Engineer: The target is an Imm40 family immunity protein from Gammaproteobacteria: MNIPEELKGKEITLGHLHLSEIAWRKIDALKLVGHLQSKGDFILGGDVLKKEVDGYRPNYDSWYLNQEDGDATQSAERARNYINKYPEGDYAFVFVVA

The starting binder is a nanobody: EVQLVESGGGLVQPGGSLRLSCAASGFTFYAVKLYWVRQAPGKGLEWVATITAGLSYPYYVDSVKGRFTISRDNAKKSLYLQMNSLRAEDTAVYYCARQPPESILGEEGSLNIDYRGQGTLVTVSS

Computed backbone of the complex, before any changes:
């Protein structure tokens, strides 16, 4: 995984769920969207997690964009708009990138 | 065009097992949250199970926890429901379904469906 230098050390691991995916708090997730956009990556969507007493857990929320329905720039704008609907603090995000 | 085609239903005795399949096409399967929902005769739709996209994390209605297992095979663009220890109250038409392009601040068991298949009938006779 190619993690931008400014985001190293900001990863939220999901070992408590026996998952290898990396989640990101809102401020770091928005930075990651910017980096993915600059590389021309298409953000297919993602899952949302909420902080619980025993760690972050999926909260049943997600978004997606079919590649037929937009381009890489639009996929980043959609991801940014979606993430910005959440308050800072209790939420984290996992991305699905094409 | 989006297509979801369910199969694997049938007649089974209480305590038996069935495995439902759903073949998907027309969208980027691995990026989409998917559901199994069911409709008993004369009743409304009931959420049964959800599997998330990026994490492939499963959720279940309480009445099926420990008996049903949702899974997906992204390479085959297929969703599955393994149903064990079936009961008469599990009798229903089962549908696979997908979420609309976004779901925000939802609750476990909330249904917001943009497509579903024609369904497959499961009959559990006592």
């Amino acid at each position: 995984m190619n993690i931008p230098e400014e985001l190293k050390g900001k990863e939220i691991t999901l070992g408590h769920l026996h998952l290898s995916e990396i989640a990101w708090r809102k401020i770091d997730a928005l930075k990651l969207v910017g980096h993915l956009q600059s590389k021309g990556d298409f953000i297919l969507g993602g899952d949302v997690l909420k902080k619980e007493v025993d760690g972050y857990r999926p909260n049943y929320d997600s978004w997606y964009l079919n590649q037929e329905d937009g381009d890489a720039t639009q996929s980043a704008e959609r991801a940014r708009n979606y993430i910005n609907k959440y308050p800072e603090g209790d939420y984290a995000f996992v991305f699905v990138v094409a | 065009e989006v297509q979801l085609v369910e199969s694997g239903g049938g007649l089974v005795q209480p305590g038996g097992s069935l495995r439902l399949s759903c073949a998907a096409s027309g969208f980027t399967f691995y990026a989409v949250k998917l559901y199994w929902v069911r409709q008993a005769p004369g009743k409304g739709l009931e959420w049964v199970a959800t599997i998330t996209a990026g994490l492939s994390y499963p959720y279940y209605v309480d009445s099926v926890k420990g008996r049903f297992t949702i899974s997906r095979d992204n390479a085959k663009k297929s969703l599955y429901l393994q149903m064990n220890s079936l009961r008469a109250e599990d009798t229903a038409v089962y549908y696979c379904a997908r979420q609309p392009p976004e779901s925000i601040l939802g609750e476990e068991g909330s249904l917001n469906i943009d497509y579903r298949g024609q369904g497959t009938l499961v009959t559990v006779s006592s």

Where do they meet?

Analyst: CDR1 lies against target L44, Y64 and V96. CDR2 hydrogen-bonds to target D47 and covers a hydrophobic patch, while CDR3 pairs with the backbone of target S62 and Y64. Numbering is sequential along each chain, not an antibody scheme. All structures and binding effects here are computed, not measured.

Engineer: With that as the template, what does S to N at position 103 do?

Analyst: The serine's backbone bonds to target S62 and Y82. The swap is predicted to be tolerated. Asparagine keeps both bonds and touches target D61, to no clear benefit. Only improvements carry forward, so the template stays.

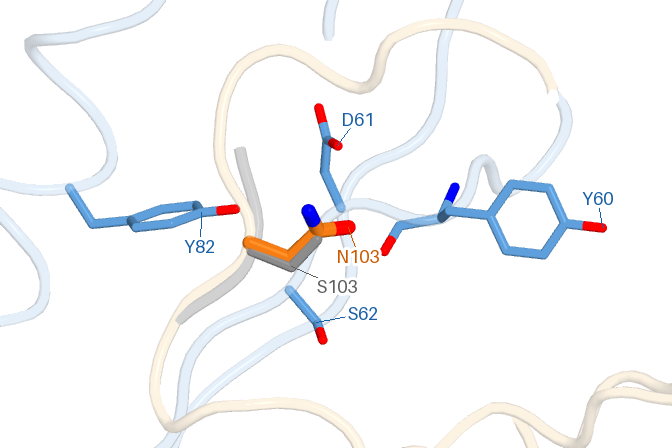
S to N at position 103, with the old side chain gray, the new one orange, and target Y60, D61, S62 and Y82 blue. Here and below, any dashes link polar atoms that lie close in one sampled model; only those that persist from model to model count as bonds in the text.

Engineer: Binder Y30 rests on target L44 and V96. What about Y to W there?

Analyst: Computed binding holds level. Tryptophan keeps only the L44 contact, and its larger ring seems to offer no advantage.

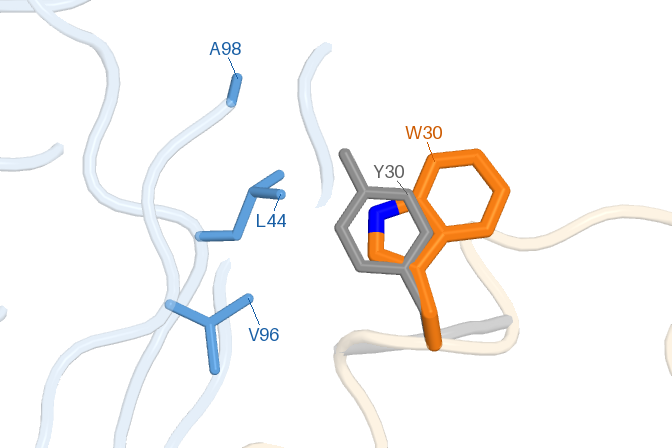
Y to W at position 30, beside target L44, V96 and A98.

Engineer: And Y to R at position 57, which lies against target L17 and P58?

Analyst: That is predicted to be damaging. No reliable pose emerges, but those nonpolar neighbors may prefer a ring to a charge.

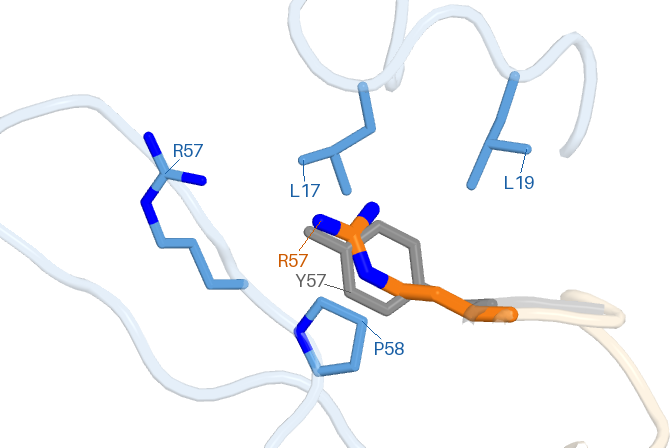
Y to R at position 57, near target L17, L19, R57 and P58.

Engineer: Binder A53 bonds to target D47 through its backbone. How does A to S fare?

Analyst: It is predicted to be harmless. Serine adds a side-chain hydrogen bond to D47, which may only repay the cost of shedding water.

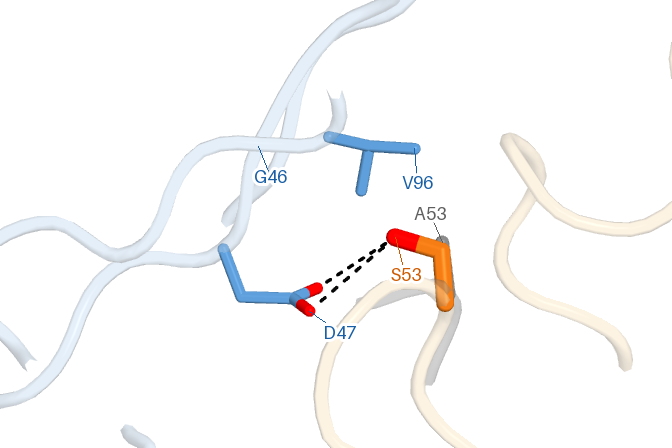
A to S at position 53, with target G46, D47 and V96.

Engineer: What about S to F at position 103, with its backbone bonds to target S62 and Y82?

Analyst: Computed binding is essentially unchanged. The ring reaches target Y60 and both bonds persist, suggesting that the backbone matters most here.

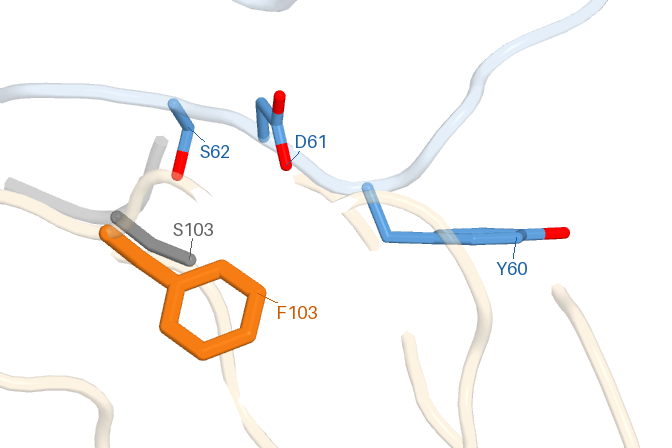
S to F at position 103, beside target Y60, D61 and S62.

Engineer: And P to I at position 101?

Analyst: Proline leans on target Y64, and its backbone bonds to target Y64 and R78. The swap is predicted to be tolerated. Isoleucine preserves all of this, so the proline ring appears dispensable.

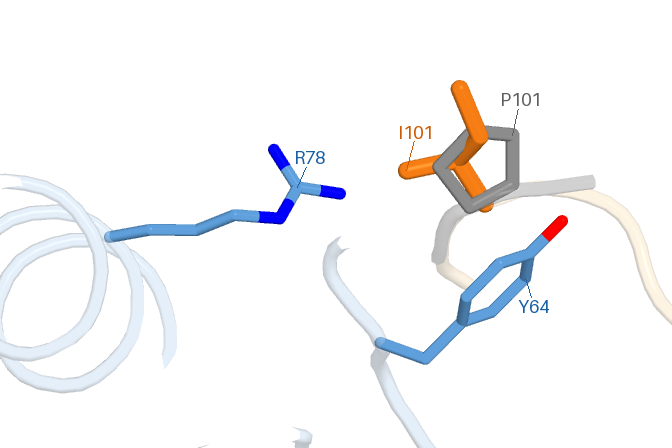
P to I at position 101, with target Y64 and R78.

Engineer: Binder T52 only grazes target D47. What does T to K do?

Analyst: Computed binding goes down. The pose is uncertain; lysine may be too long for this spot, despite the opposite charge nearby.

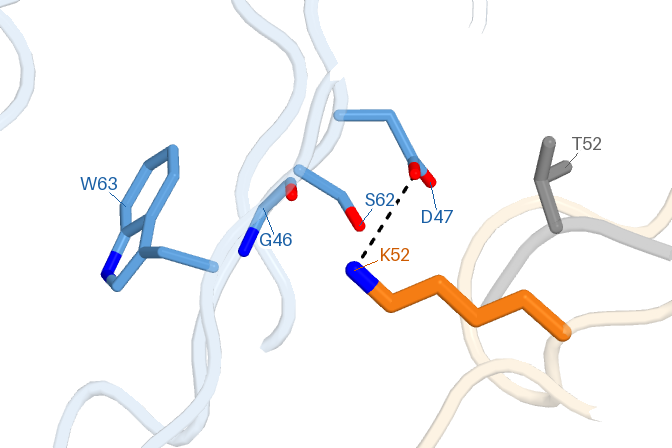
T to K at position 52, near target G46, D47, S62 and W63.

Engineer: Suppose a design pairs R to I at position 98 with I to D at position 104.

Analyst: The arginine hydrogen-bonds to target Y64, and the original isoleucine touches target K85 and Y86. Together the swaps are predicted to be harmful. There is no dependable pose, and losing either interaction could be responsible.

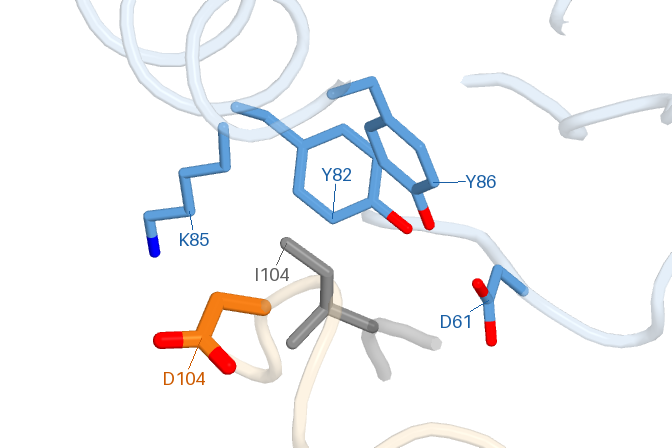
I to D at position 104, overlaid on the template's pose, with target D61, Y82, K85 and Y86.

Engineer: Back at the ring against target L17 and P58, what about Y to N at position 57?

Analyst: Computed binding drops, and the pose is unresolved. Since both arginine and asparagine do worse, tyrosine's broad packing surface probably matters.

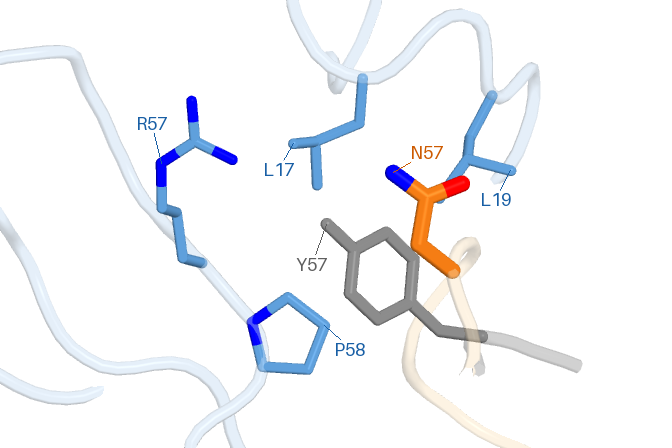
Y to N at position 57, overlaid on the template's pose, with target L17, L19, R57 and P58.

Engineer: And Y to R at position 30, replacing the ring on target L44 and V96?

Analyst: Computed binding goes up sharply, and this design becomes the template. Arginine hydrogen-bonds to the backbone of target V97, while binder L55 gains contact with target L14. A long, flexible donor probably suits this strand better than either aromatic residue.

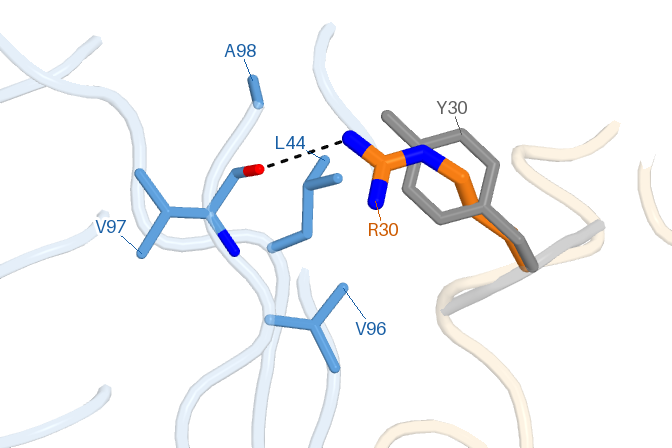
Y to R at position 30, beside target L44, V96, V97 and A98.

Engineer: In this template, binder A53 just brushes target D47 and V96. What does A to S do here?

Analyst: This time it is predicted to be damaging. Serine bonds to D47 through backbone and side chain, but binder L55 loses target L14. The extra bond pays off in neither setting, and here it may shift the loop.

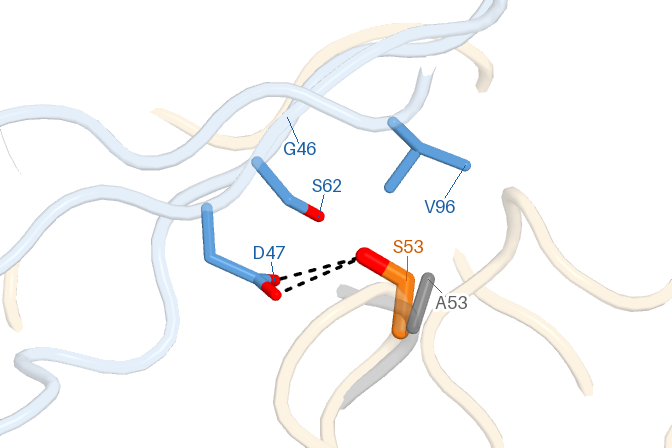
A to S at position 53, with target G46, D47, S62 and V96.

Engineer: How about L to I at position 55 with I to K at position 104?

Analyst: The leucine nestles among target L14, L19, E21, L49 and V94, and binder I104 now touches target Y82. Computed binding stays about the same. Binder I55 trades target L14 and L49 for P58, and the lysine bonds to target K85's backbone. Gains and losses may cancel.

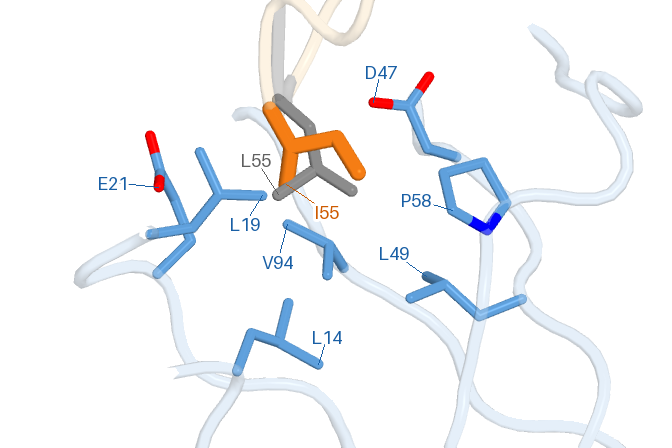
L to I at position 55, among target L14, L19, E21, L49, P58 and V94.

Engineer: And Q to G at position 99 with G to S at position 106?

Analyst: The glutamine bonds to target S62 and rests on target Y64, which its backbone also bonds. Binder G106 has a backbone bond to target D61. The pair is predicted to be strongly advantageous and joins the template. Both backbone bonds survive, and serine adds a side-chain bond to D61. Glycine may ease crowding while serine anchors the loop, but this design cannot separate their effects.

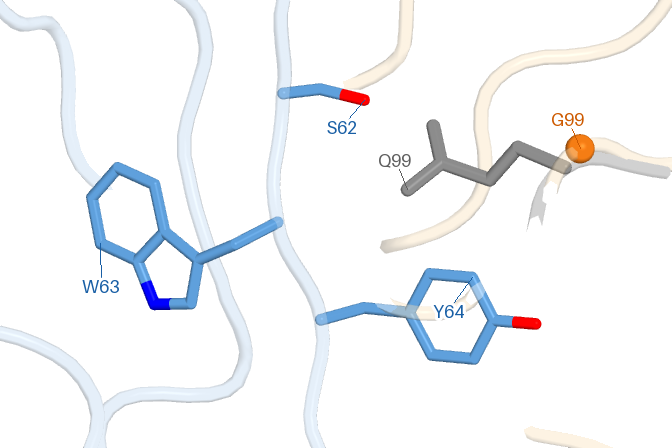
Q to G at position 99, beside target S62, W63 and Y64.

Engineer: What of P to T at position 58 with R to E at position 98?

Analyst: The proline's backbone bonds to target Y60, while the arginine now only skims target Y64 and N66. Computed binding falls steeply, with no trustworthy pose. Either an altered CDR2 shape or the charge reversal could explain it.

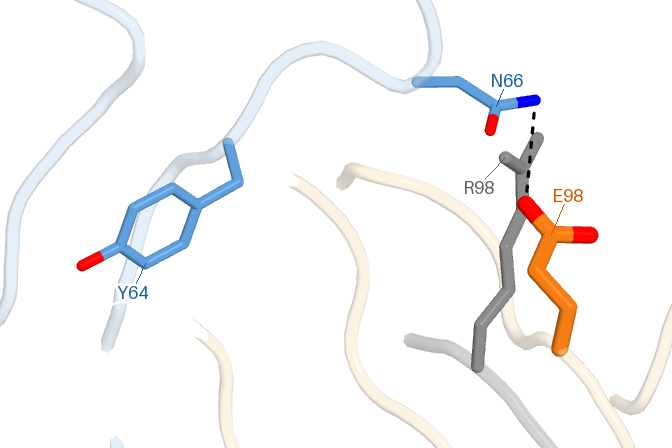
R to E at position 98, near target Y64 and N66.

Engineer: Binder G99 has just its backbone bond to target Y64. What does G to L do?

Analyst: It is predicted to be very harmful. That bond remains, but contacts shift elsewhere, with binder T52 losing target D47 and binder Y57 losing target L19. Bulk here may displace the loops, which would also fit the earlier gain when glutamine is replaced.

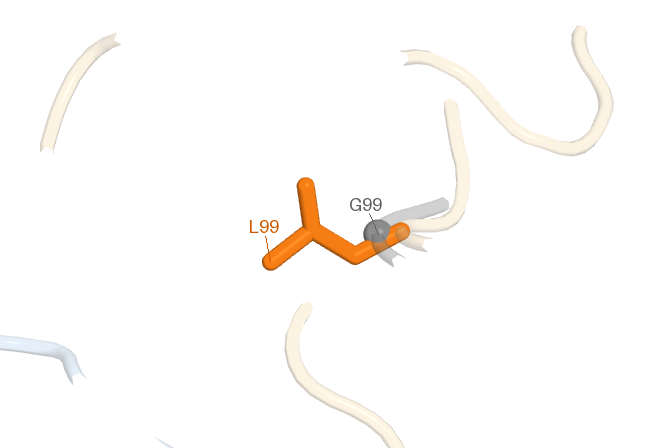
G to L at position 99, with no target residue close enough to draw.

Engineer: And S to K at position 103 with L to Y at position 105?

Analyst: The serine has its backbone bonds to target S62 and Y82. The leucine touches target Y86 and Y91, with a backbone bond to target D61. Computed binding goes far down. Those contacts persist and tyrosine adds target K85 and P87, but binder T52 loses its bond to target D47, and binder E102 its packing against target R78. The interface may be shifting, though neither swap can be singled out.

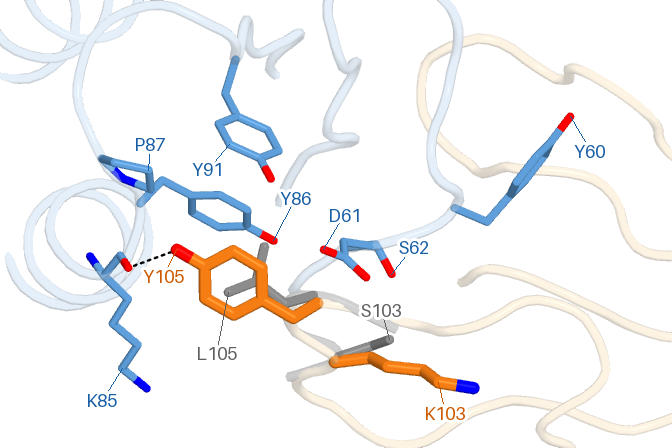
S to K at position 103 and L to Y at position 105, with target D61, S62, K85, Y86, P87 and Y91.

Engineer: Binder A31 sits on target L44. What about A to I?

Analyst: That is predicted to be severely damaging. Isoleucine also reaches target Y64 and N66, but binder R30 loses its bond to target V97, and binder T28 and V32 lose packing. The branched side chain probably wedges CDR1 out of place.

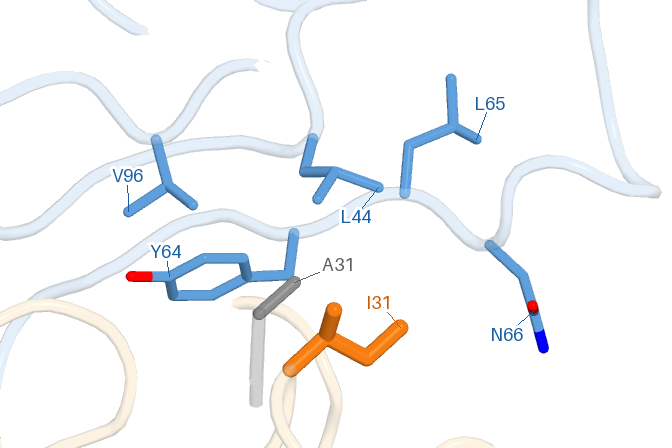
A to I at position 31, among target L44, Y64, L65, N66 and V96.

Engineer: And Y to R at position 59, which lies against target Y60?

Analyst: The swap is predicted to be helpful and enters the template. Arginine lies against the same ring, so the contacts alone don't explain the gain. Attraction between its positive charge and the aromatic face is one possibility.

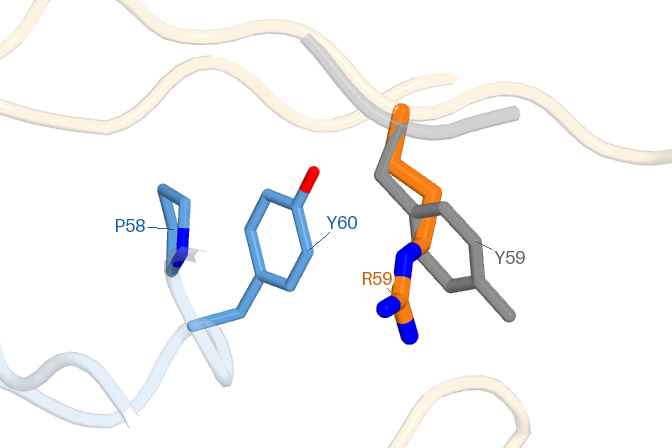
Y to R at position 59, beside target P58 and Y60.

Engineer: Which design comes out best overall?

Analyst: The one carrying R30, R59, G99 and S106, with computed binding far above the start: EVQLVESGGGLVQPGGSLRLSCAASGFTFRAVKLYWVRQAPGKGLEWVATITAGLSYPRYVDSVKGRFTISRDNAKKSLYLQMNSLRAEDTAVYYCARGPPESILSEEGSLNIDYRGQGTLVTVSS

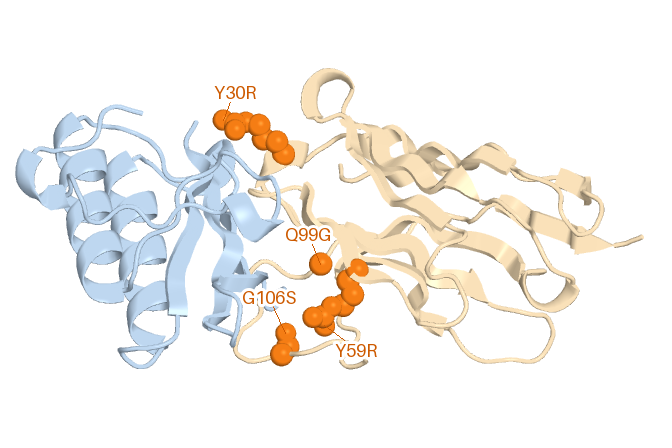
The final complex, with the target pale blue, the binder pale orange, and side chains that differ from the start as orange spheres.

Engineer: So what does this target want from a binder?

Analyst: In CDR1, the predictions favor arginine at 30, reaching target V97's backbone, next to a small residue at 31. In CDR2, they favor compact residues at 52 to 54 around target D47, an aliphatic side chain at 55 and tyrosine at 57 on the hydrophobic patch, and arginine at 59 against target Y60.

In CDR3, they favor glycine at 99 together with serine at 106, which bonds to target D61. Binder positions 101 and 103 pair with the target's backbone and accept some variety, while binder E102, never varied, forms salt bridges with target R78 and K85.

They disfavor bulk at binder positions 31 and 99, lysine at 52, and losing the ring at 57. Paired swaps that remove binder R98, or combine K103 with Y105, also fare poorly. An added contact seems worth little when it unsettles those already in place.